Target, diamine acetyltransferase 1: MAKFVIRPATAADCSDILRLIKELAKYEYMEEQVMLTEKDLLEDGFGEHPFYHCLVAEVPKEHLTPEGHSIVGFAMYYFTYDPWIGKLLYLEDFFVMSDYRGFGIGSEILKKLSQVCLGV

Starting minibinder: RPLRLDPDIGETQTATLESEDPSQDYRMIARLQGTDRGGRNQFLLTVTDPDGREVAYVINPAPGPEID

Modelled complex:
Amino acid sequence: MAKFVIRPATAADCSDILRLIKELAKYEYMEEQVMLTEKDLLEDGFGEHPFYHCLVAEVPKEHLTPEGHSIVGFAMYYFTYDPWIGKLLYLEDFFVMSDYRGFGIGSEILKKLSQVCLGV
Amino acid sequence: RPLRLDPDIGETQTATLESEDPSQDYRMIARLQGTDRGGRNQFLLTVTDPDGREVAYVINPAPGPEID
Repeated sequence: MAKFVIRPATAADCSDILRLIKELAKYEYMEEQVMLTEKDLLEDGFGEHPFYHCLVAEVPKEHLTPEGHSIVGFAMYYFTYDPWIGKLLYLEDFFVMSDYRGFGIGSEILKKLSQVCLGV
Repeated sequence: RPLRLDPDIGETQTATLESEDPSQDYRMIARLQGTDRGGRNQFLLTVTDPDGREVAYVINPAPGPEID
């Protein structure tokens, strides 16, 4: 596969993130449980007090999905506090579309999260 | 080799997060912690960066998809 990029999500990514949340929920037979809207994602992640953070996997134009999307994976995480460890990153959702697996996207997401934890 | 977070493989799993330059590989240990309220397996990941610095974080992967 041509080079993909793992990057922090921006507000413009909210529609793609919601699409992927629903695709992940579909694999779990829970798609109907998704109450979240694009507006919720925008306000909750890109407002004054973010409740979550998100990384996205972006592919070049040569590798768009059949529907023309460039965002093919995401990782949604937040920080919590563990009374024995201290600040702890909790990766809530982590998903790569099945046609885009086997190319190292998942590994690069975990490397990026590790860098976030280390402050680099 | 792809990492597969699956309790049927074992409670502790190791993998290398490979880089084009092997000196930039990350090493990962995943330890099964239990299940969350939704029935997802919960793993504690301990990741060692290329400089030997360690970090830990929690992951609840969906059943089925493997991490590549």

All structures and binding outcomes here are computed predictions, not measurements.

## Step 1

Y26→W + I67→T is predicted to weaken binding. In the starting binder, Y26 lies against target K111 and S114 and hydrogen-bonds to Q115, while I67 rests on target F94 and G106. The variant has no reliable modelled placement, and neither substitution can be blamed alone. The start remains the running best.

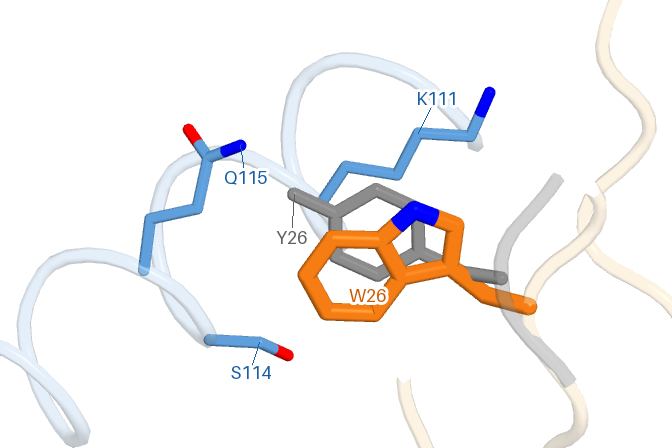
Y26→W beside target K111, S114 and Q115, with the old side chain gray, the new one orange and target residues blue. Only one of the repeated predictions is pictured each time, with dashes for its possible hydrogen bonds; the text goes by what most predictions agree on, which may be fewer bonds.

## Step 2

With P63→N + D68→S, predicted affinity is about unchanged, and neither is kept. Binder P63 rests on target E28, whereas asparagine only grazes L24 and E28. Like the aspartate, S68 hydrogen-bonds to the target backbone at G102 and G106, which may make the lost R101 and G104 contacts affordable.

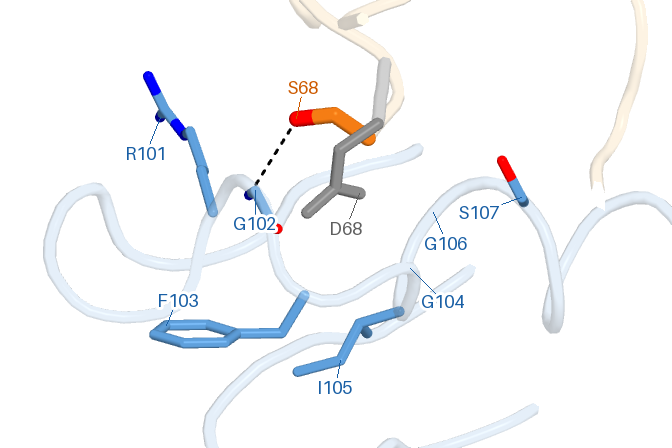
D68→S beside target residues R101 to S107.

## Step 3

Q42→I is expected to bind about as tightly as the running best and is not kept. Isoleucine on the binder's third strand cannot reproduce glutamine's hydrogen bond to target Y90, and binder N60 trades its own Y90 bond for a backbone bond to target L91. The Y90 hydrogen bonds therefore seem replaceable.

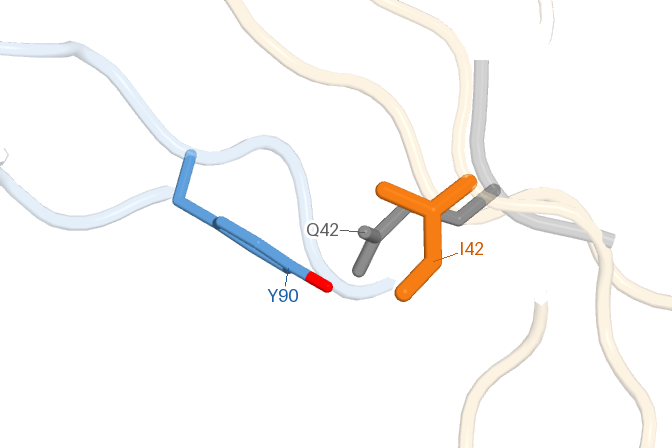
Q42→I next to target Y90.

## Step 4

Predicted affinity decreases sharply with I59→T + D68→T, and no dependable complex emerges. Binder I59, on the fourth strand, normally contacts target L91 and F94, while D68 holds the backbone around target G104. Polar threonine may suit the hydrophobic L91/F94 patch poorly, though neither substitution is tested alone.

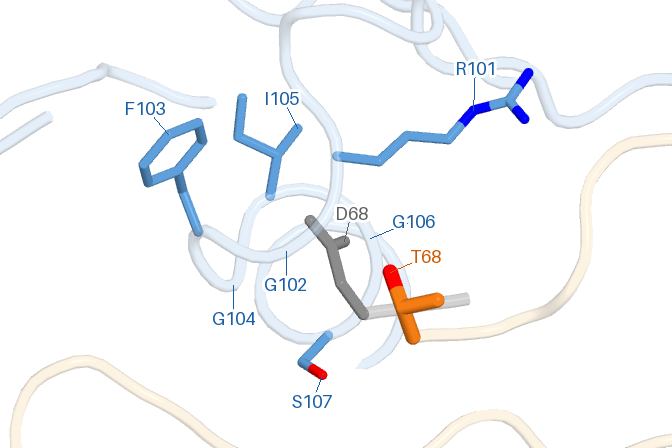
D68→T with target residues R101 to S107.

## Step 5

E18→D + Y26→L is expected to be a much weaker binder, with no trustworthy docked position. Binder E18 bonds to target K111 through its backbone, which aspartate could in principle also do. Leucine, however, lacks Y26's ring and hydroxyl, so losing its contacts with target K111, S114 and Q115 is a plausible cause.

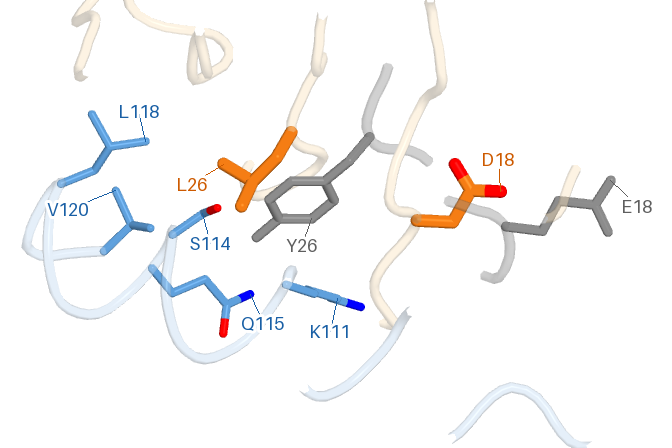
Y26→L + E18→D near target K111, S114, Q115 and L118.

## Step 6

A56→Y is predicted to strengthen binding and becomes the running best. Alanine on the fourth strand hardly reaches target L88. Tyrosine lies against target I85 and forms a backbone hydrogen bond with L89, while binder L44 also gains contact with I85. The larger side chain probably covers hydrophobic surface and steadies the pairing of binder and target strands.

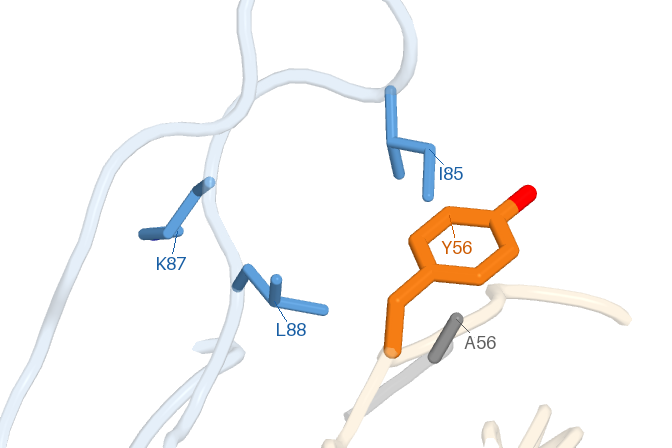
A56→Y beside target I85, K87 and L88.

## Step 7

V55→L is predicted to bind far more weakly. Valine on the fourth strand sits against the target helix at S114, C117 and L118, whereas the leucine variant cannot be placed with confidence. Both residues are hydrophobic, so leucine's greater length or different branching is the likely problem.

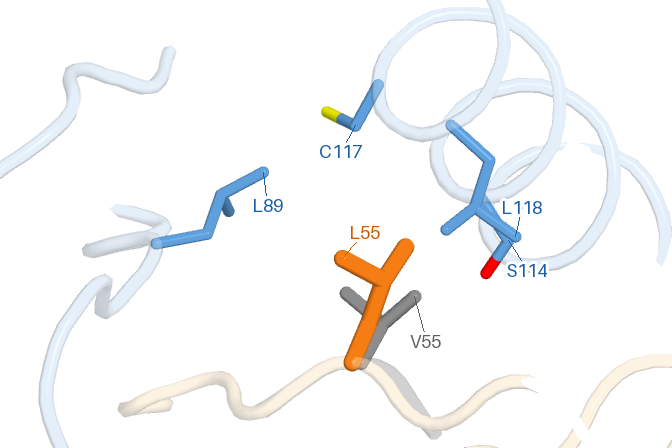
V55→L among target L89, S114, C117 and L118.

## Step 8

With L17→D, predicted affinity decreases steeply. Leucine on the first strand covers target S107, L110 and K111, and the variant has no convincing bound arrangement. Burying a charge against L110 probably costs more than any attraction to K111 could repay.

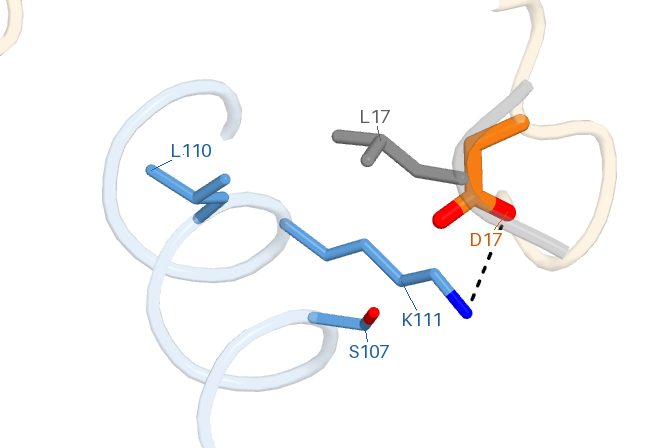
L17→D facing target S107, L110 and K111.

## Step 9

D68→Q leaves predicted affinity essentially level and is not carried forward. Aspartate hydrogen-bonds along the target backbone from G102 to G106, where a loop enters a helix. Glutamine merely brushes this region, while binder A62 gains contact with target Y27. The aspartate's network appears less important than its extent suggests.

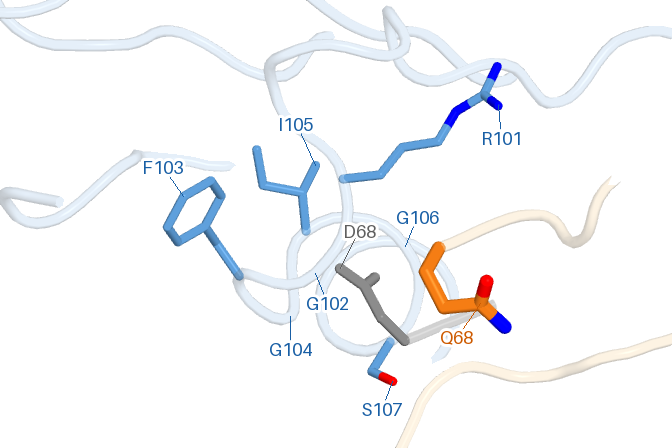
D68→Q alongside target residues R101 to S107.

## Step 10

G38→R + Y57→I is expected to be a stronger binder, and both substitutions join the running best. Glycine makes no lasting contact, but arginine reaches from its loop to form salt bridges with target E92 and D93. I57 keeps the contact with target L89 and adds L91, giving up tyrosine's contacts with L110, L113 and S114. Charge pairing, a better fit on the target strand, or both could explain the gain.

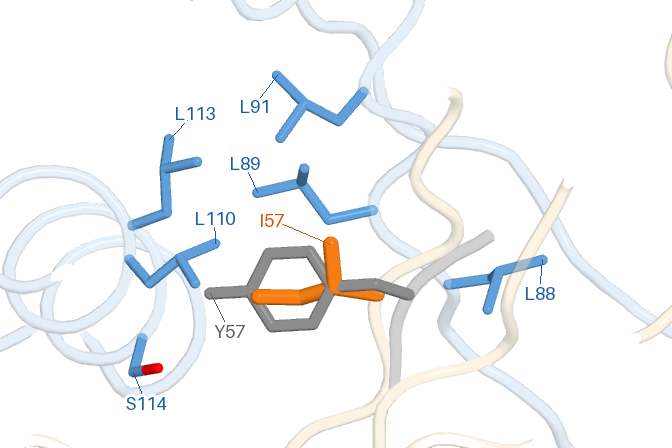
Y57→I amid target L89, L91, L110, L113 and S114.

## Step 11

E20→Y + L44→E is predicted to weaken binding greatly. Binder position 20 has no persistent target contact either way. L44 leans on target I85, which glutamate scarcely reaches, and binder R37 loses a salt bridge to target E92. A charge probably suits the hydrophobic I85 surface poorly, although an indirect effect of Y20 remains possible.

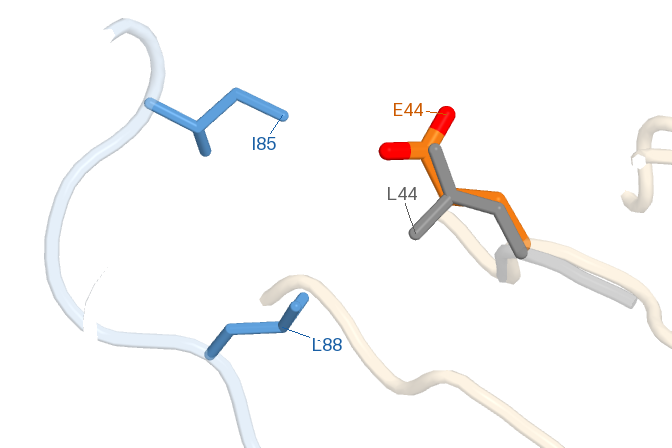
L44→E near target I85 and L88.

## Step 12

Predicted affinity decreases with V55→I + D68→L. Isoleucine retains valine's contacts with target S114, C117 and L118. Leucine rests on target F94 and G106 but gives up aspartate's hydrogen bonds around the start of the helix. Since step 9 tolerates a similar loss, extra bulk at binder position 55 may contribute.

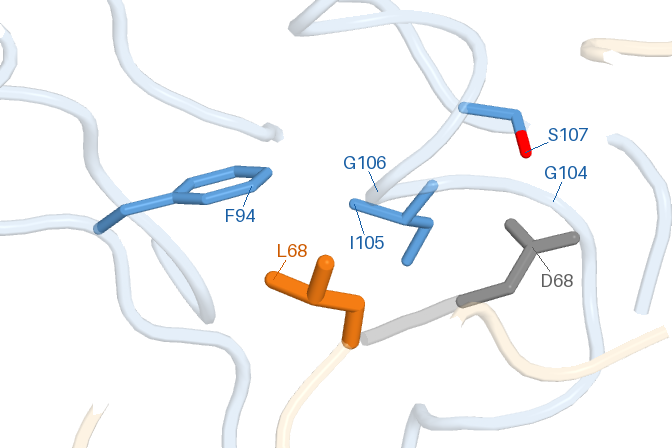
D68→L with target F94 and G104 to S107.

## Step 13

P61→L + P65→Q is predicted to bind much more tightly and becomes the running best. Neither proline engages the target steadily. L61 only skims target F94, but Q65 hydrogen-bonds to the F94 backbone and, through its own backbone, to target Y27. Binder A62 also settles against target Y27 and E28, although R38 and R40 each lose a salt bridge. Replacing the prolines frees backbone NH groups and may let the loop fit better, but their separate shares are unknown.

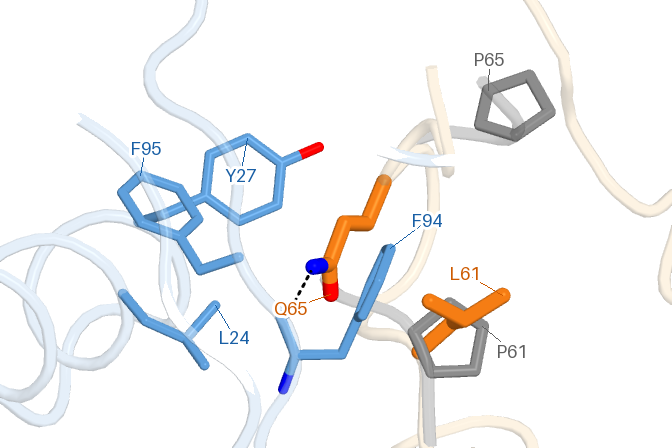
P65→Q + P61→L near target L24, Y27, F94 and F95, with the old binder overlaid on the new pose.

## Step 14

V55→T + D68→F is expected to be a weaker binder. Threonine keeps valine's helix contacts and adds a hydrogen bond to target S114. Phenylalanine loses most of aspartate's hydrogen bonds and lies on target G106, S107 and L110. The cost could come from a hydroxyl near target L118 or a bulky ring at the helix start.

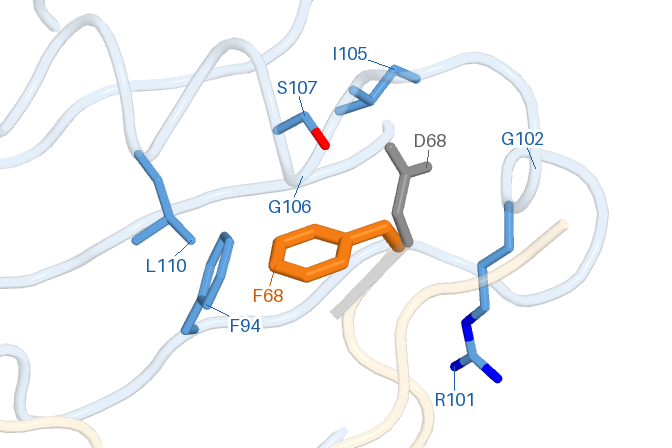
D68→F beside target G102, G106, S107 and L110.

## Step 15

P2→Q + I67→M is predicted to weaken binding. Neither residue at binder position 2 holds a target contact. Methionine keeps I67's contacts with target F94 and L110 but loses G106, and binder I57 and I59 lose target L91 and F94, respectively. Branched isoleucine may brace this hydrophobic cluster better than flexible methionine.

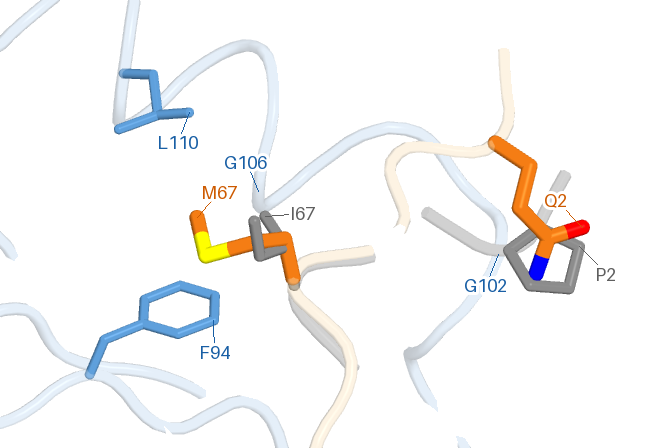
I67→M + P2→Q, with target F94, G102, G106 and L110.

## Step 16

With L44→M + V55→P, the design is predicted to bind more weakly. Binder residue 44 shifts from target I85 to L88, while proline touches the same helix residues as valine. Binder I57 and I67 also lose contacts, perhaps because proline distorts the fourth strand, though methionine may share the blame.

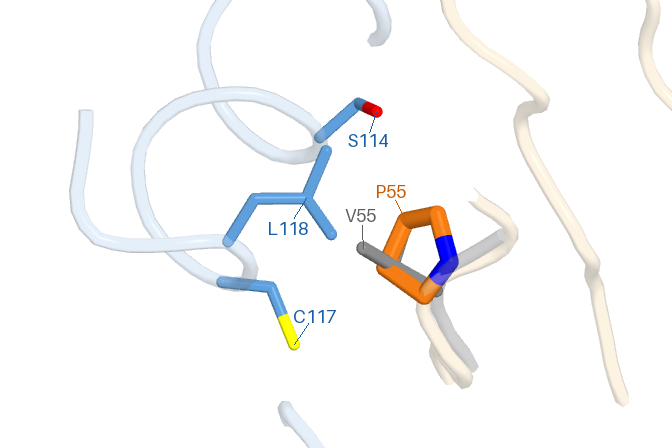
V55→P against target S114, C117 and L118.

## Step 17

P63→I + I67→N brings a large decrease in predicted affinity. Binder position 63 loses its backbone hydrogen bond to target Y27, and N67 keeps none of isoleucine's contacts with target F94, G106 and L110. A polar amide is a poor match for that patch, so the pair probably loosens the loop at both ends.

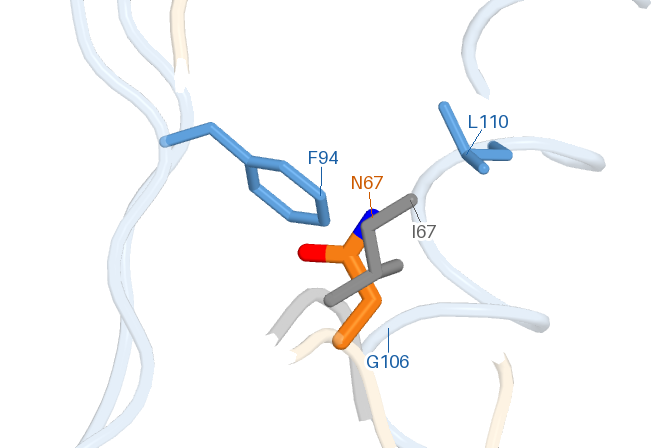
I67→N near target F94, G106 and L110.

## Step 18

I59→F is expected to be a far weaker binder. Phenylalanine still touches target L91 and F94, but binder I57 loses L91, and D68 loses some of its hold on target G106 and S107. The ring seems too bulky for the site and may displace its neighbours.

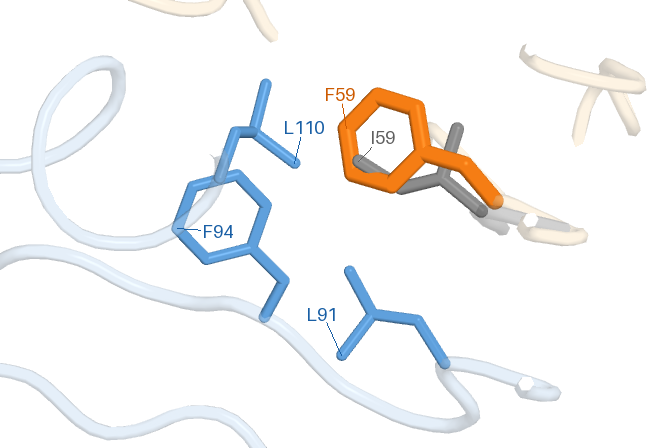
I59→F among target L91, F94 and L110.

## Step 19

For G64→L + Q65→W, predicted affinity decreases. Leucine replaces glycine's backbone hydrogen bond to target Y27 with nonpolar contact, and tryptophan loses glutamine's bonds to target Y27 and F94. Binder A62 and P63 also lose contacts with Y27, suggesting that the bulkier pair disturbs the loop's shape.

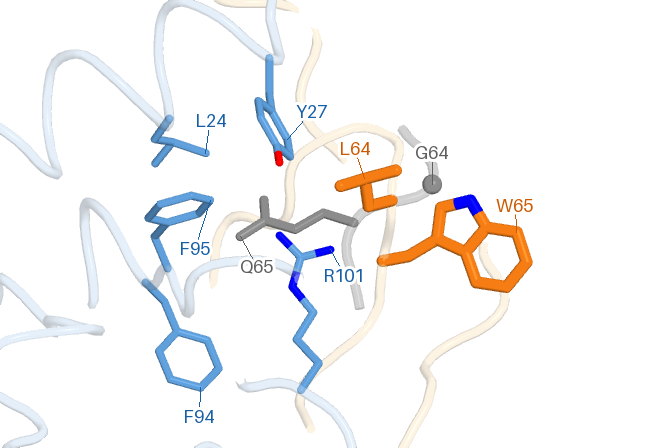
Q65→W + G64→L beside target L24, Y27, F94, F95 and R101.

## The overall best

The step 13 design carries G38→R + A56→Y + Y57→I + P61→L + P65→Q. It has a confidently modelled interface and is predicted to bind much more tightly than the start.

Final sequence: RPLRLDPDIGETQTATLESEDPSQDYRMIARLQGTDRRGRNQFLLTVTDPDGREVYIVINLAPGQEID

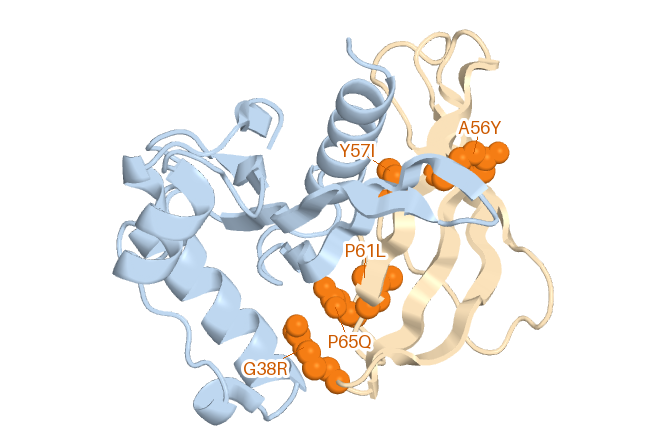
The final complex, with the target pale blue, the binder pale orange and side chains that differ from the start as orange spheres.

## What this target wants

The predictions favor a binder strand that pairs with the target backbone at L89 and L91 and carries closely fitted side chains: V55 against the helix, Y56 on target I85, and I57, V58 and I59 over target L88 to F94. Around it, they favor hydrophobic residues at binder positions 17, 44 and 67, and tyrosine at 26. The best design also points R38 and R40 toward acidic target E28, E92 and D93, while its loop at positions 63 to 65 hydrogen-bonds to target Y27 and F94. Binder positions 42 and 68 tolerate some change.

The clearest things to avoid in the binder are aspartate at 17, leucine at 55 and phenylalanine at 59. Paired substitutions also argue, less directly, against an acidic residue at 44, polar residues at 59 or 67, replacing Y26, and bulk at 64 and 65.